The starting design was a 79-residue minibinder modelled against a bacterial DUF2786 domain-containing protein. All structures and binding outcomes described here were computed, and none was measured.

Target sequence: MYRSHNQTQDRAQQALTNQAIDLVVAAAGKGWSPYDLLHVLGTASHPILFRAAPRIPARITSPALRKDWLMLAPPKRASISVPKTKLRAIVDQLAKLPLLRDTELLAGAPGTKSAGGGSKQEKIREKVANLLRKAESTPFEDEADALIAKAQSLQQRYRIDEVLDADQVDCLARRVYIHTPYVKHQATLLGVIAHHNGCATVLVHGKGLASVIGSATDTAHVAQLFDSLNRQCDWYMRSGNGAAEARRRGDTAAYRRSFLLAYAARIGELLDEANFEGLADAANEHSAENGNDAAGRELARRAIPALYDRQVKSEETRNRLFPHLSSMSLSASSWAGVNDGVNAAEKSCFSGDSRGLDGPREVAS

Starting binder sequence: SNEKHRYEIVFYRPAYQVKTTVELLGIDADAVEVVEDLDPDGDPITVLTGPLTEEDLMLLLPFGHVPGDPRSARARRID

Co-folded model of the target and the binder:
Amino acid sequence: MYRSHNQTQDRAQQALTNQAIDLVVAAAGKGWSPYDLLHVLGTASHPILFRAAPRIPARITSPALRKDWLMLAPPKRASISVPKTKLRAIVDQLAKLPLLRDTELLAGAPGTKSAGGGSKQEKIREKVANLLRKAESTPFEDEADALIAKAQSLQQRYRIDEVLDADQVDCLARRVYIHTPYVKHQATLLGVIAHHNGCATVLVHGKGLASVIGSATDTAHVAQLFDSLNRQCDWYMRSGNGAAEARRRGDTAAYRRSFLLAYAARIGELLDEANFEGLADAANEHSAENGNDAAGRELARRAIPALYDRQVKSEETRNRLFPHLSSMSLSASSWAGVNDGVNAAEKSCFSGDSRGLDGPREVAS
Amino acid sequence: SNEKHRYEIVFYRPAYQVKTTVELLGIDADAVEVVEDLDPDGDPITVLTGPLTEEDLMLLLPFGHVPGDPRSARARRID
């Protein structure tokens, strides 16, 4: 009786485990990496992902994802079992996973590997990383903003050289993780950064899986900048007197949502200004190198349309991959709709007048 | 054609960005007027008016593009 009852429970748990493993194999065929699944399902899923990895046929996954599955590390502390309640939740979430349509464009597809040692791109990325690290270290928001603007200006000058040097503009996709809560509001920051860097974005899963679509250089910069700025935003949002006052009033969630949108709007203005400085610097250097002002004007007349064409290509690629964007658009139209709201708020703010932005403030005019 | 016509272009961008872009593109800054204004809903805009070629328009309108935003720059002929 005792042993029969334990064997029945073990068989039920083993059946759930086998079901979860089968669903992970199916998810891999739908374009899910092990890291995407760890993000969406949580680290409790790691033992199941590790056990599923050998069962994923090469024919059902992309070359980039295949490498990720083969290189998946074993779970920490060799946890063997998942509690039955967590296992049921994992099975239920796995069963609902959609097809990820950006899979064939994922960064890391087979090709020339960047070694980092001789590339101008790698040198600029290292300079940007150093500036962002300094921005994260300073307690002074004005100094952080200046460092972010410098990082963006350096990147923009490199982007101008790149678009003038070649007519090859292959889009790829780079996945970016956004942690709960306030995924859609944090995604506004990602969309703003992408907008100022020739990329298009889509939120492909409500637990904060986003796809950034654009050139290899642009998508790498967007991911790098978002990772740093989202951390900085989170620090400012949680540590100020406004946060303490919101907690006392019991409106922390409303405060944080508004803070995230306002931060994204401020970053948009900052990046826009840095992009103009980068263009001006590139034009002036080109005139100096060629000993005439007409050279810099010719550079600007070529660069502005070329940068625009990159943005359009990224948007067209996103729309091709996700043709029903408005039906998923609580997530993806919240990118566009939230991005539109941010642009409207930003335009109000640059006049020094915010009376049209939020309803309550207009009562005072 | 290099023929100039008078245009009005409305930008949802700060005036300093429009002025800088005019200069960077080699458009005659003395021939155009760039002023801050409000749209009908009271949102801030920048209005560029003056004689422009079709080539000038093809350079200025991409600058005024805002992805996913219907408020991308638009030009109208006014002469």

The binder laid two helices against a largely helical surface. In its first helix, Tyr16 and Gln17 hydrogen-bonded to target Glu273 and Asp272, respectively, while Gln17, Leu24 and Leu25 covered target Phe276, Ala280, Arg301 and Ile304. In its second, Glu55 formed a salt bridge with target Arg301, and Leu59, Pro62, Phe63 and His65 rested on a patch comprising target Arg301, Pro305, Tyr308 and Phe276. Outside the helices, binder Arg13 paired with target Asp272, Pro44 met target Ser348, and Pro67 lay against target His195, Gln311 and Glu315.

## Design 1: Pro67 and Asp79

In a word, the prediction for proline 67 to phenylalanine with aspartate 79 to asparagine was "better". The binder shifted, and loop residue 67 left its former partners for target Asn275, Phe276 and Leu279, a mostly nonpolar patch suited to an aromatic ring. Binder Phe63 also reached target Ile304, and Val66 reached target Leu307 and Tyr308. Residue 79 had no lasting contact in either form, so Phe67 was the likelier contributor, although neither swap was isolated. Both were carried forward.

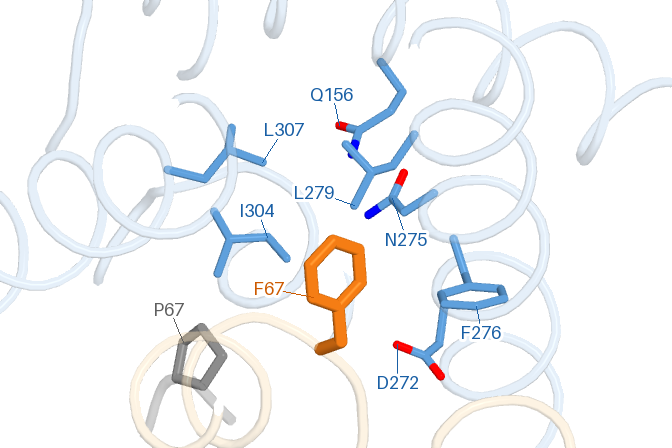
Proline 67 to phenylalanine near target Asn275, Phe276 and Leu279, with the old binder laid onto the new pose (old side chain gray, new orange, target residues blue). These views use one predicted model apiece and draw its polar contacts as dashes; a bond that most other predictions lack is treated as absent in the text.

## Design 2: Gln17 and Val66

Set against the running best, glutamine 17 to aspartate with valine 66 to alanine was judged far worse in predicted binding. Binder residue 17 lost target Phe276, and residue 66 gave up target Leu307 and Tyr308, only grazing Asp272. The pose moved, new salt bridges formed, and binder His65 and Phe67 lost some packing. Both swaps shortened interface side chains, and Asp17 may have been repelled by target Asp272, but their effects could not be separated. Neither was kept.

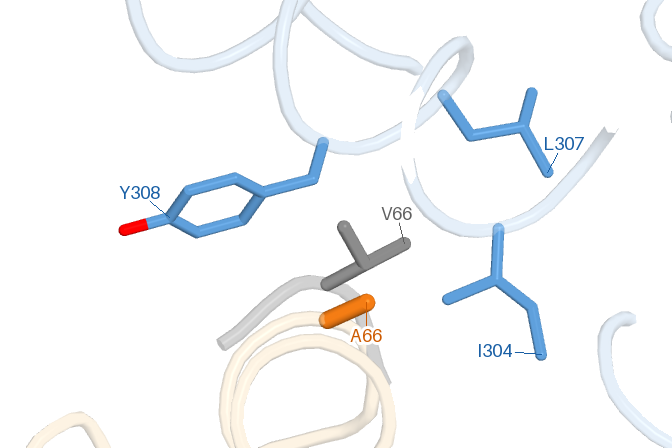
Valine 66 to alanine, with target Ile304, Leu307 and Tyr308.

## Design 3: Asp41

The aspartate 41 to glutamate design showed poorer predicted binding and was dropped. Neither side chain engaged the target steadily from this binder loop, so the contacts did not explain the loss.

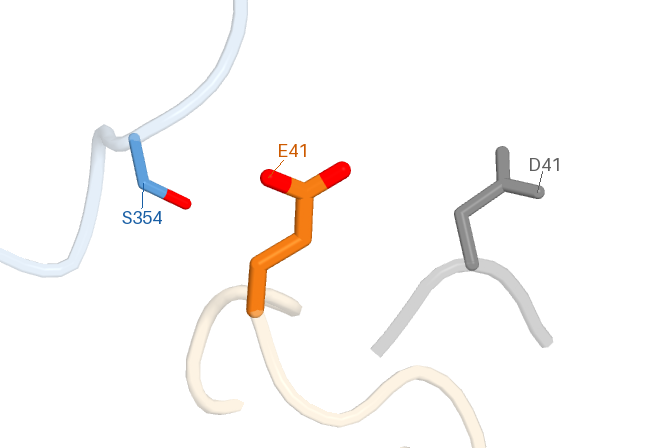
Aspartate 41 to glutamate near target Ser354, with the old binder superimposed on the new pose.

## Design 4: Gly68

Glycine 68 to valine looked like a step backward in the model and was discarded. The glycine backbone had hydrogen-bonded to target His195 and Asp272, whereas valine held only His195. As the binder shifted, its Phe63 left target Ile304 and its Phe67 left target Phe276. The loop probably relied on the small size or backbone freedom of glycine.

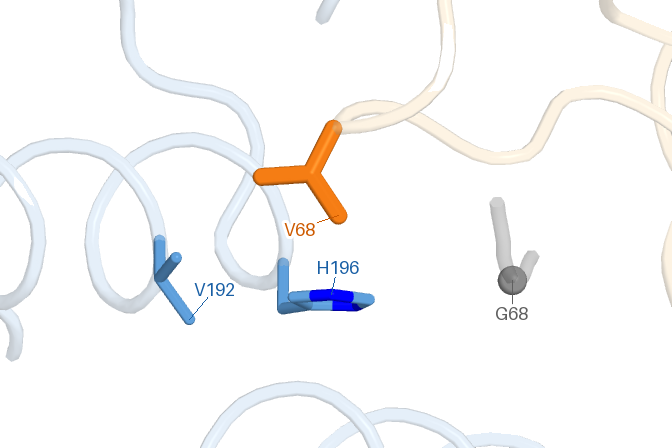
Glycine 68 to valine near target Val192 and His196, with the old binder superimposed on the new pose.

## Design 5: Leu24

If tested, leucine 24 to glutamine was expected to come out behind the running best. Leucine had rested on target Ala280, while glutamine only brushed Ala280, Ala283, Arg297 and Ala300. A polar amide plausibly gained little to offset its loss of water on this alanine-rich surface. Leucine stayed.

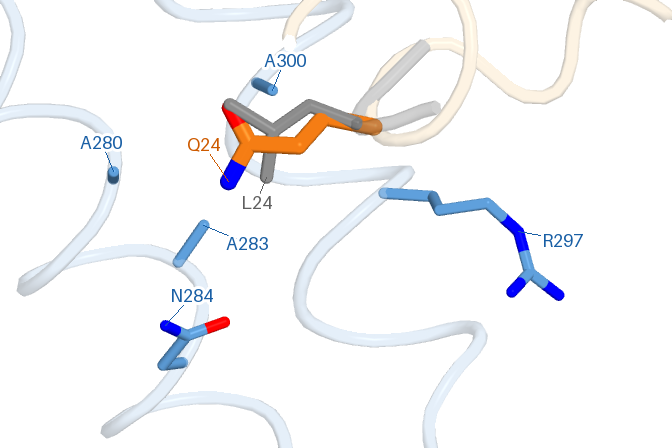
Leucine 24 to glutamine, with target Ala280, Ala283, Arg297 and Ala300.

## Design 6: Leu25

In the model, the leucine 25 to serine design behaved as a severely compromised binder and was not kept. Leucine had nestled against target Ala300, Arg301 and Ile304, with a backbone hydrogen bond to Arg301. The serine design could not be placed reliably, so its contacts were unknown, but removal of a hydrophobic anchor was a reasonable explanation.

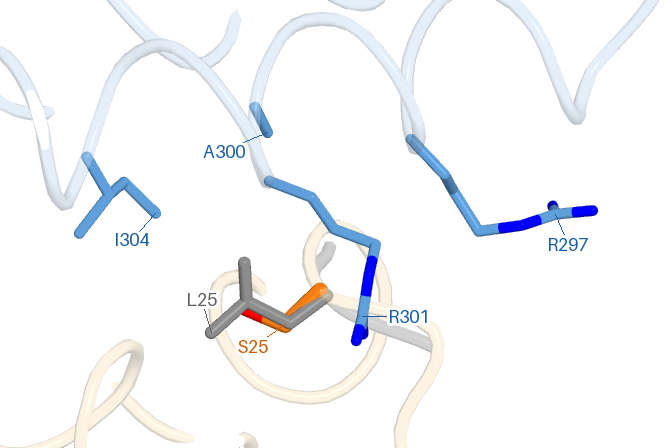
Leucine 25 to serine, with target Arg297, Ala300, Arg301 and Ile304.

## Design 7: Phe67

The one-word prediction for phenylalanine 67 to arginine was "worse". Arginine found no steady partner in place of target Asn275, Phe276 and Leu279. In the altered pose, binder Val66 also left target Leu307 and Tyr308, and Gly68 lost its bond to target Asp272. This suggested that the aromatic ring helped seat the surrounding segment, and Phe67 was retained.

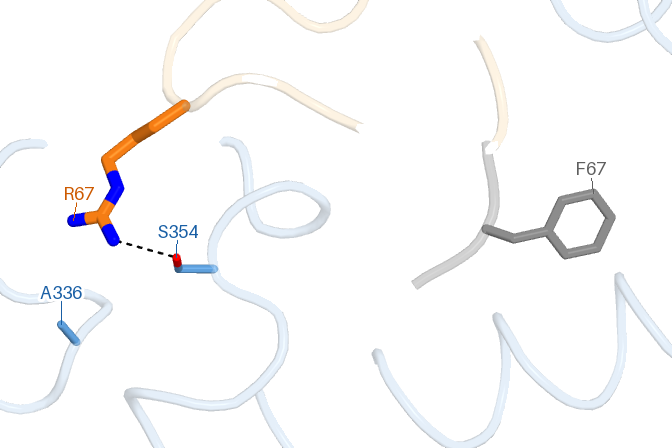
Phenylalanine 67 to arginine near target Ala336 and Ser354, with the old binder superimposed on the new pose.

## Design 8: Gly68

Glycine 68 to arginine was compared with the running best, and its computed binding was judged far worse. The backbone bonds to target His195 and Asp272 survived, but binder Phe63 lost target Ile304 and Pro70 lost target Gly356, both of which also happened with valine. Those bonds were apparently insufficient when a side chain disturbed nearby packing. Glycine stayed.

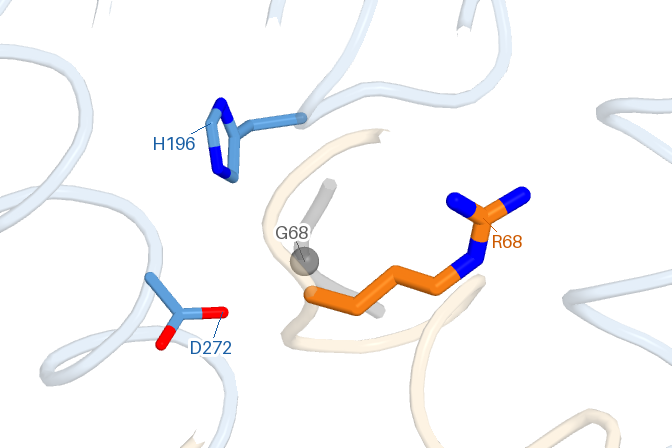
Glycine 68 to arginine, with target His196 and Asp272.

## Design 9: Asp43

The aspartate 43 to threonine design showed essentially unchanged predicted binding. This binder strand position had no persistent target contact before or after, consistent with its tolerating the loss of charge. The swap was not adopted.

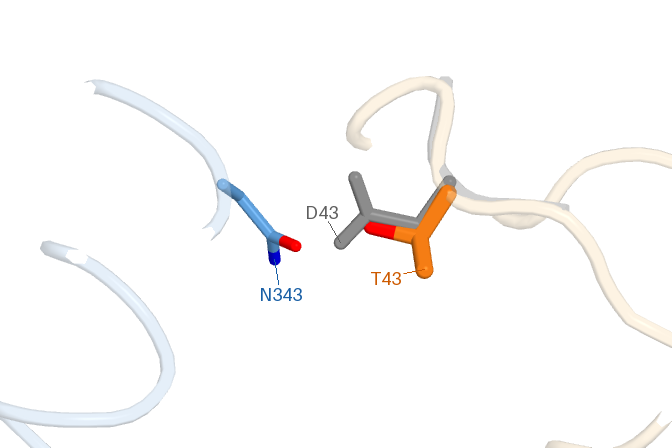
Aspartate 43 to threonine near target Asn343, with the old binder superimposed on the new pose.

## Design 10: Pro62

Proline 62 to glutamine looked like a large improvement in predicted binding. Proline had touched target Tyr308, whereas glutamine spanned both Tyr308 and Pro305. Restoring a backbone amide hydrogen may also have steadied the binder's second helix. A salt bridge formed between binder Asp56 and target Arg301, but it had appeared in several poorer designs and was unlikely to explain the gain alone. This design became the running best.

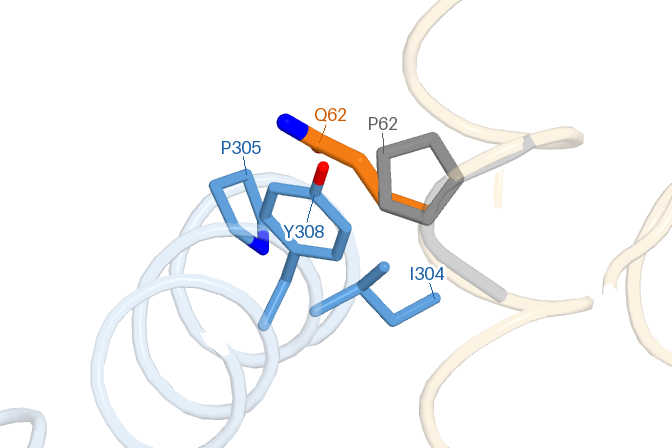
Proline 62 to glutamine, with target Ile304, Pro305 and Tyr308.

## Design 11: Leu24 and Leu59

Leucine 24 to isoleucine with leucine 59 to asparagine was expected to finish far behind the running best. Binder residue 24 still met target Ala280. Residue 59 traded packing against target Arg301 and Pro305 for a hydrogen bond to Arg301, and binder Pro70 lost target Gly356 and Asp358. Reduced nonpolar coverage at 59 was a plausible cause, although the β-branched isoleucine could also have strained the first helix. Both swaps were dropped.

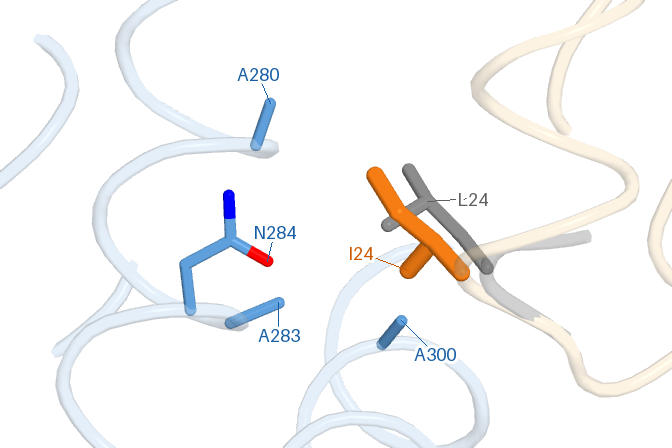
Leucine 24 to isoleucine, with target Ala280, Ala283, Asn284 and Ala300.

## Design 12: Pro44 and Pro70

The design combining proline 44 to glutamine and proline 70 to glutamate behaved as a weaker binder in the model. Residue 44 had no stable partner either way. Binder Pro70 had lain along target Gly356, Leu357 and Asp358. Glutamate gained a salt bridge to target Arg361 and a backbone bond to Asp358, but brought its negative charge close to that aspartate. Repulsion, or lost rigidity at either proline, may have outweighed the gains. Neither swap was kept.

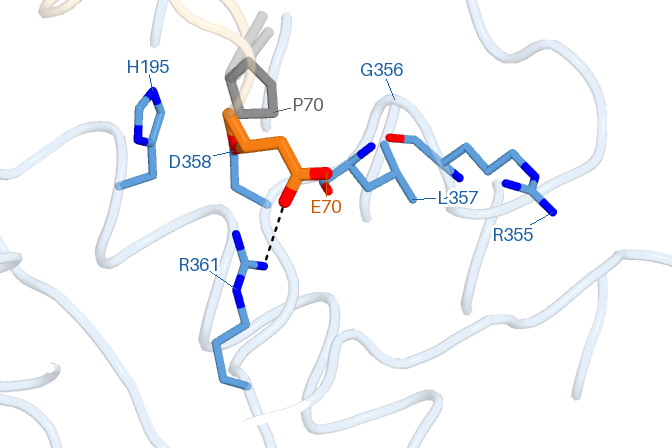
Proline 70 to glutamate, with target Gly356, Leu357, Asp358 and Arg361.

## Design 13: Thr20

In a word, the predicted effect of threonine 20 to glutamate was neutral. Both side chains leaned on target Phe276. Binder Gln17 lost that ring, Leu24 moved from target Ala280 to Leu279 and Ala300, and Asp69 reached target Gly356. These changes seemingly balanced out, and threonine was retained.

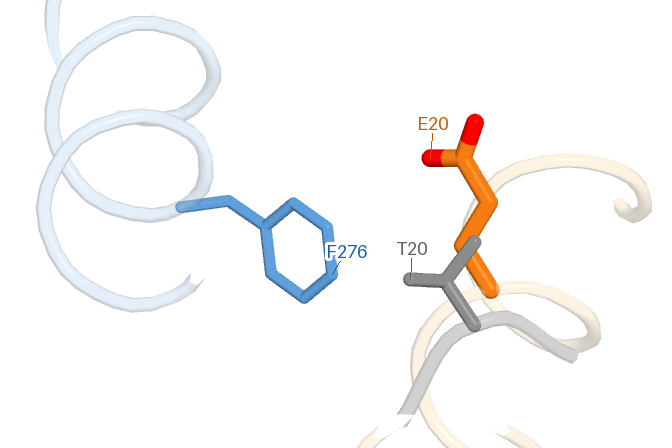
Threonine 20 to glutamate, with target Phe276.

## Design 14: Arg13

Weighed against the running best, arginine 13 to threonine was judged better in predicted binding and was carried forward. The salt bridge to target Asp272 disappeared, and threonine made no lasting contact. Elsewhere, binder Asp69 gained target Gly356 while Pro70 lost target Leu357. The bridge was evidently dispensable, but the contacts did not account for the improvement.

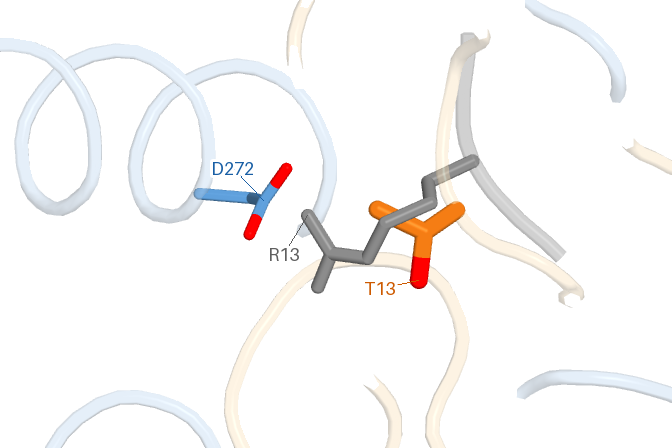
Arginine 13 to threonine, with target Asp272.

## Design 15: Leu24

The leucine 24 to alanine design showed about the same predicted binding and was not adopted. Alanine lost target Ala280 and only skimmed Arg297, while binder Asp43 and Pro44 parted from target Arg355 and Cys349. Together with the glutamine result, this suggested that polarity cost more here than loss of bulk.

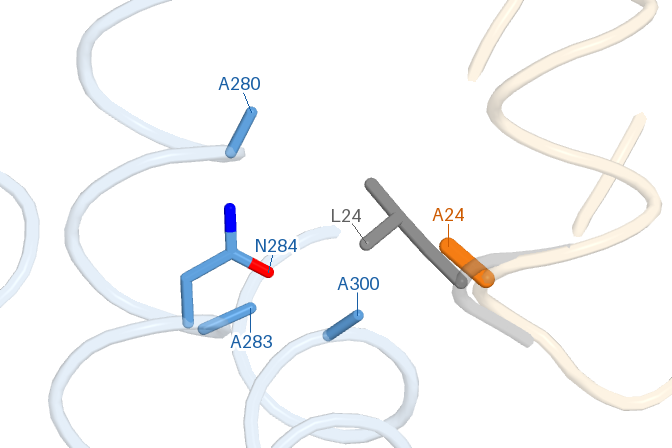
Leucine 24 to alanine, with target Ala280, Ala283, Asn284 and Ala300.

## Design 16: Pro70

Proline 70 to arginine looked like an even trade in the model. Arginine kept target His195 but lost Asp358, forming no salt bridge despite their opposite charges. Binder Pro44 and Phe67 also lost target Cys349 and Leu307, respectively, apparently at little cost. Proline stayed.

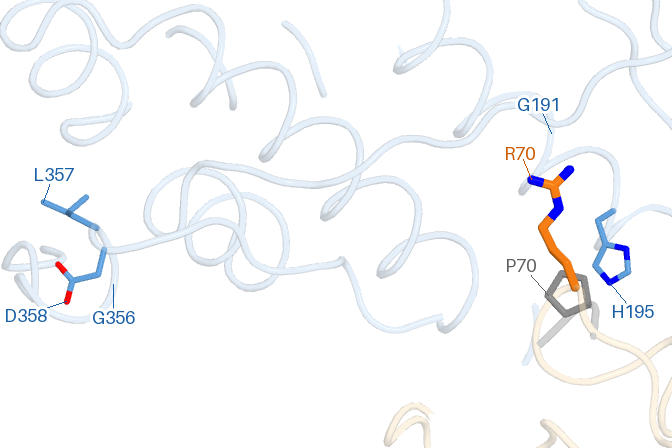
Proline 70 to arginine, with target His195, Gly356, Leu357 and Asp358.

## The final design and the target's preferences

Design 14 was the best overall, with a confidently modelled interface and far better predicted binding than the start. It carried arginine 13 to threonine, proline 62 to glutamine, proline 67 to phenylalanine and aspartate 79 to asparagine.

Final binder sequence: SNEKHRYEIVFYTPAYQVKTTVELLGIDADAVEVVEDLDPDGDPITVLTGPLTEEDLMLLLQFGHVFGDPRSARARRIN

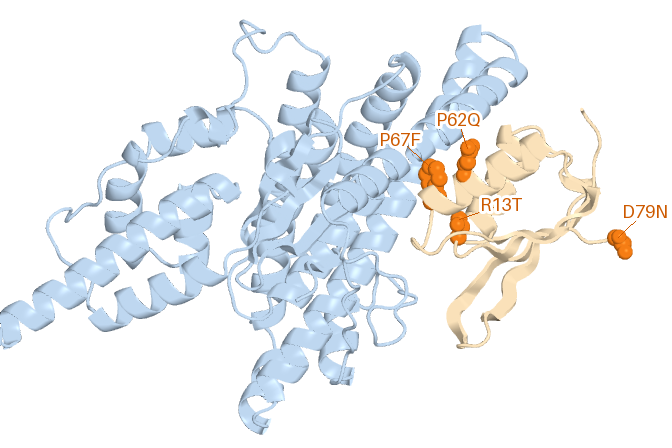
The final complex, with the target pale blue, the binder pale orange and side chains that differ from the start as orange spheres.

The predictions favored broad, largely nonpolar coverage of the target helices around Phe276 and from Ala300 to Tyr308. On the binder, this meant a large aliphatic residue at 25, an aromatic ring at 67, glutamine over proline at 62, and glycine at 68. Gln17, Leu59 and Val66 appeared worth keeping, although the evidence came from paired swaps. Binder Tyr16, Phe63 and His65 added packing, and Glu55 and Asp56 paired with target Arg301, but none of these was varied.

Binder position 24 accepted leucine or alanine, position 13 did better with threonine than arginine, and 20, 43 and 70 each tolerated a substitution. The predictions disfavored glutamine at 24, a small polar residue at 25, glutamate at 41, arginine at 67, bulk at 68 and possibly an acid beside target Asp358. Added salt bridges or hydrogen bonds generally did not make up for lost packing.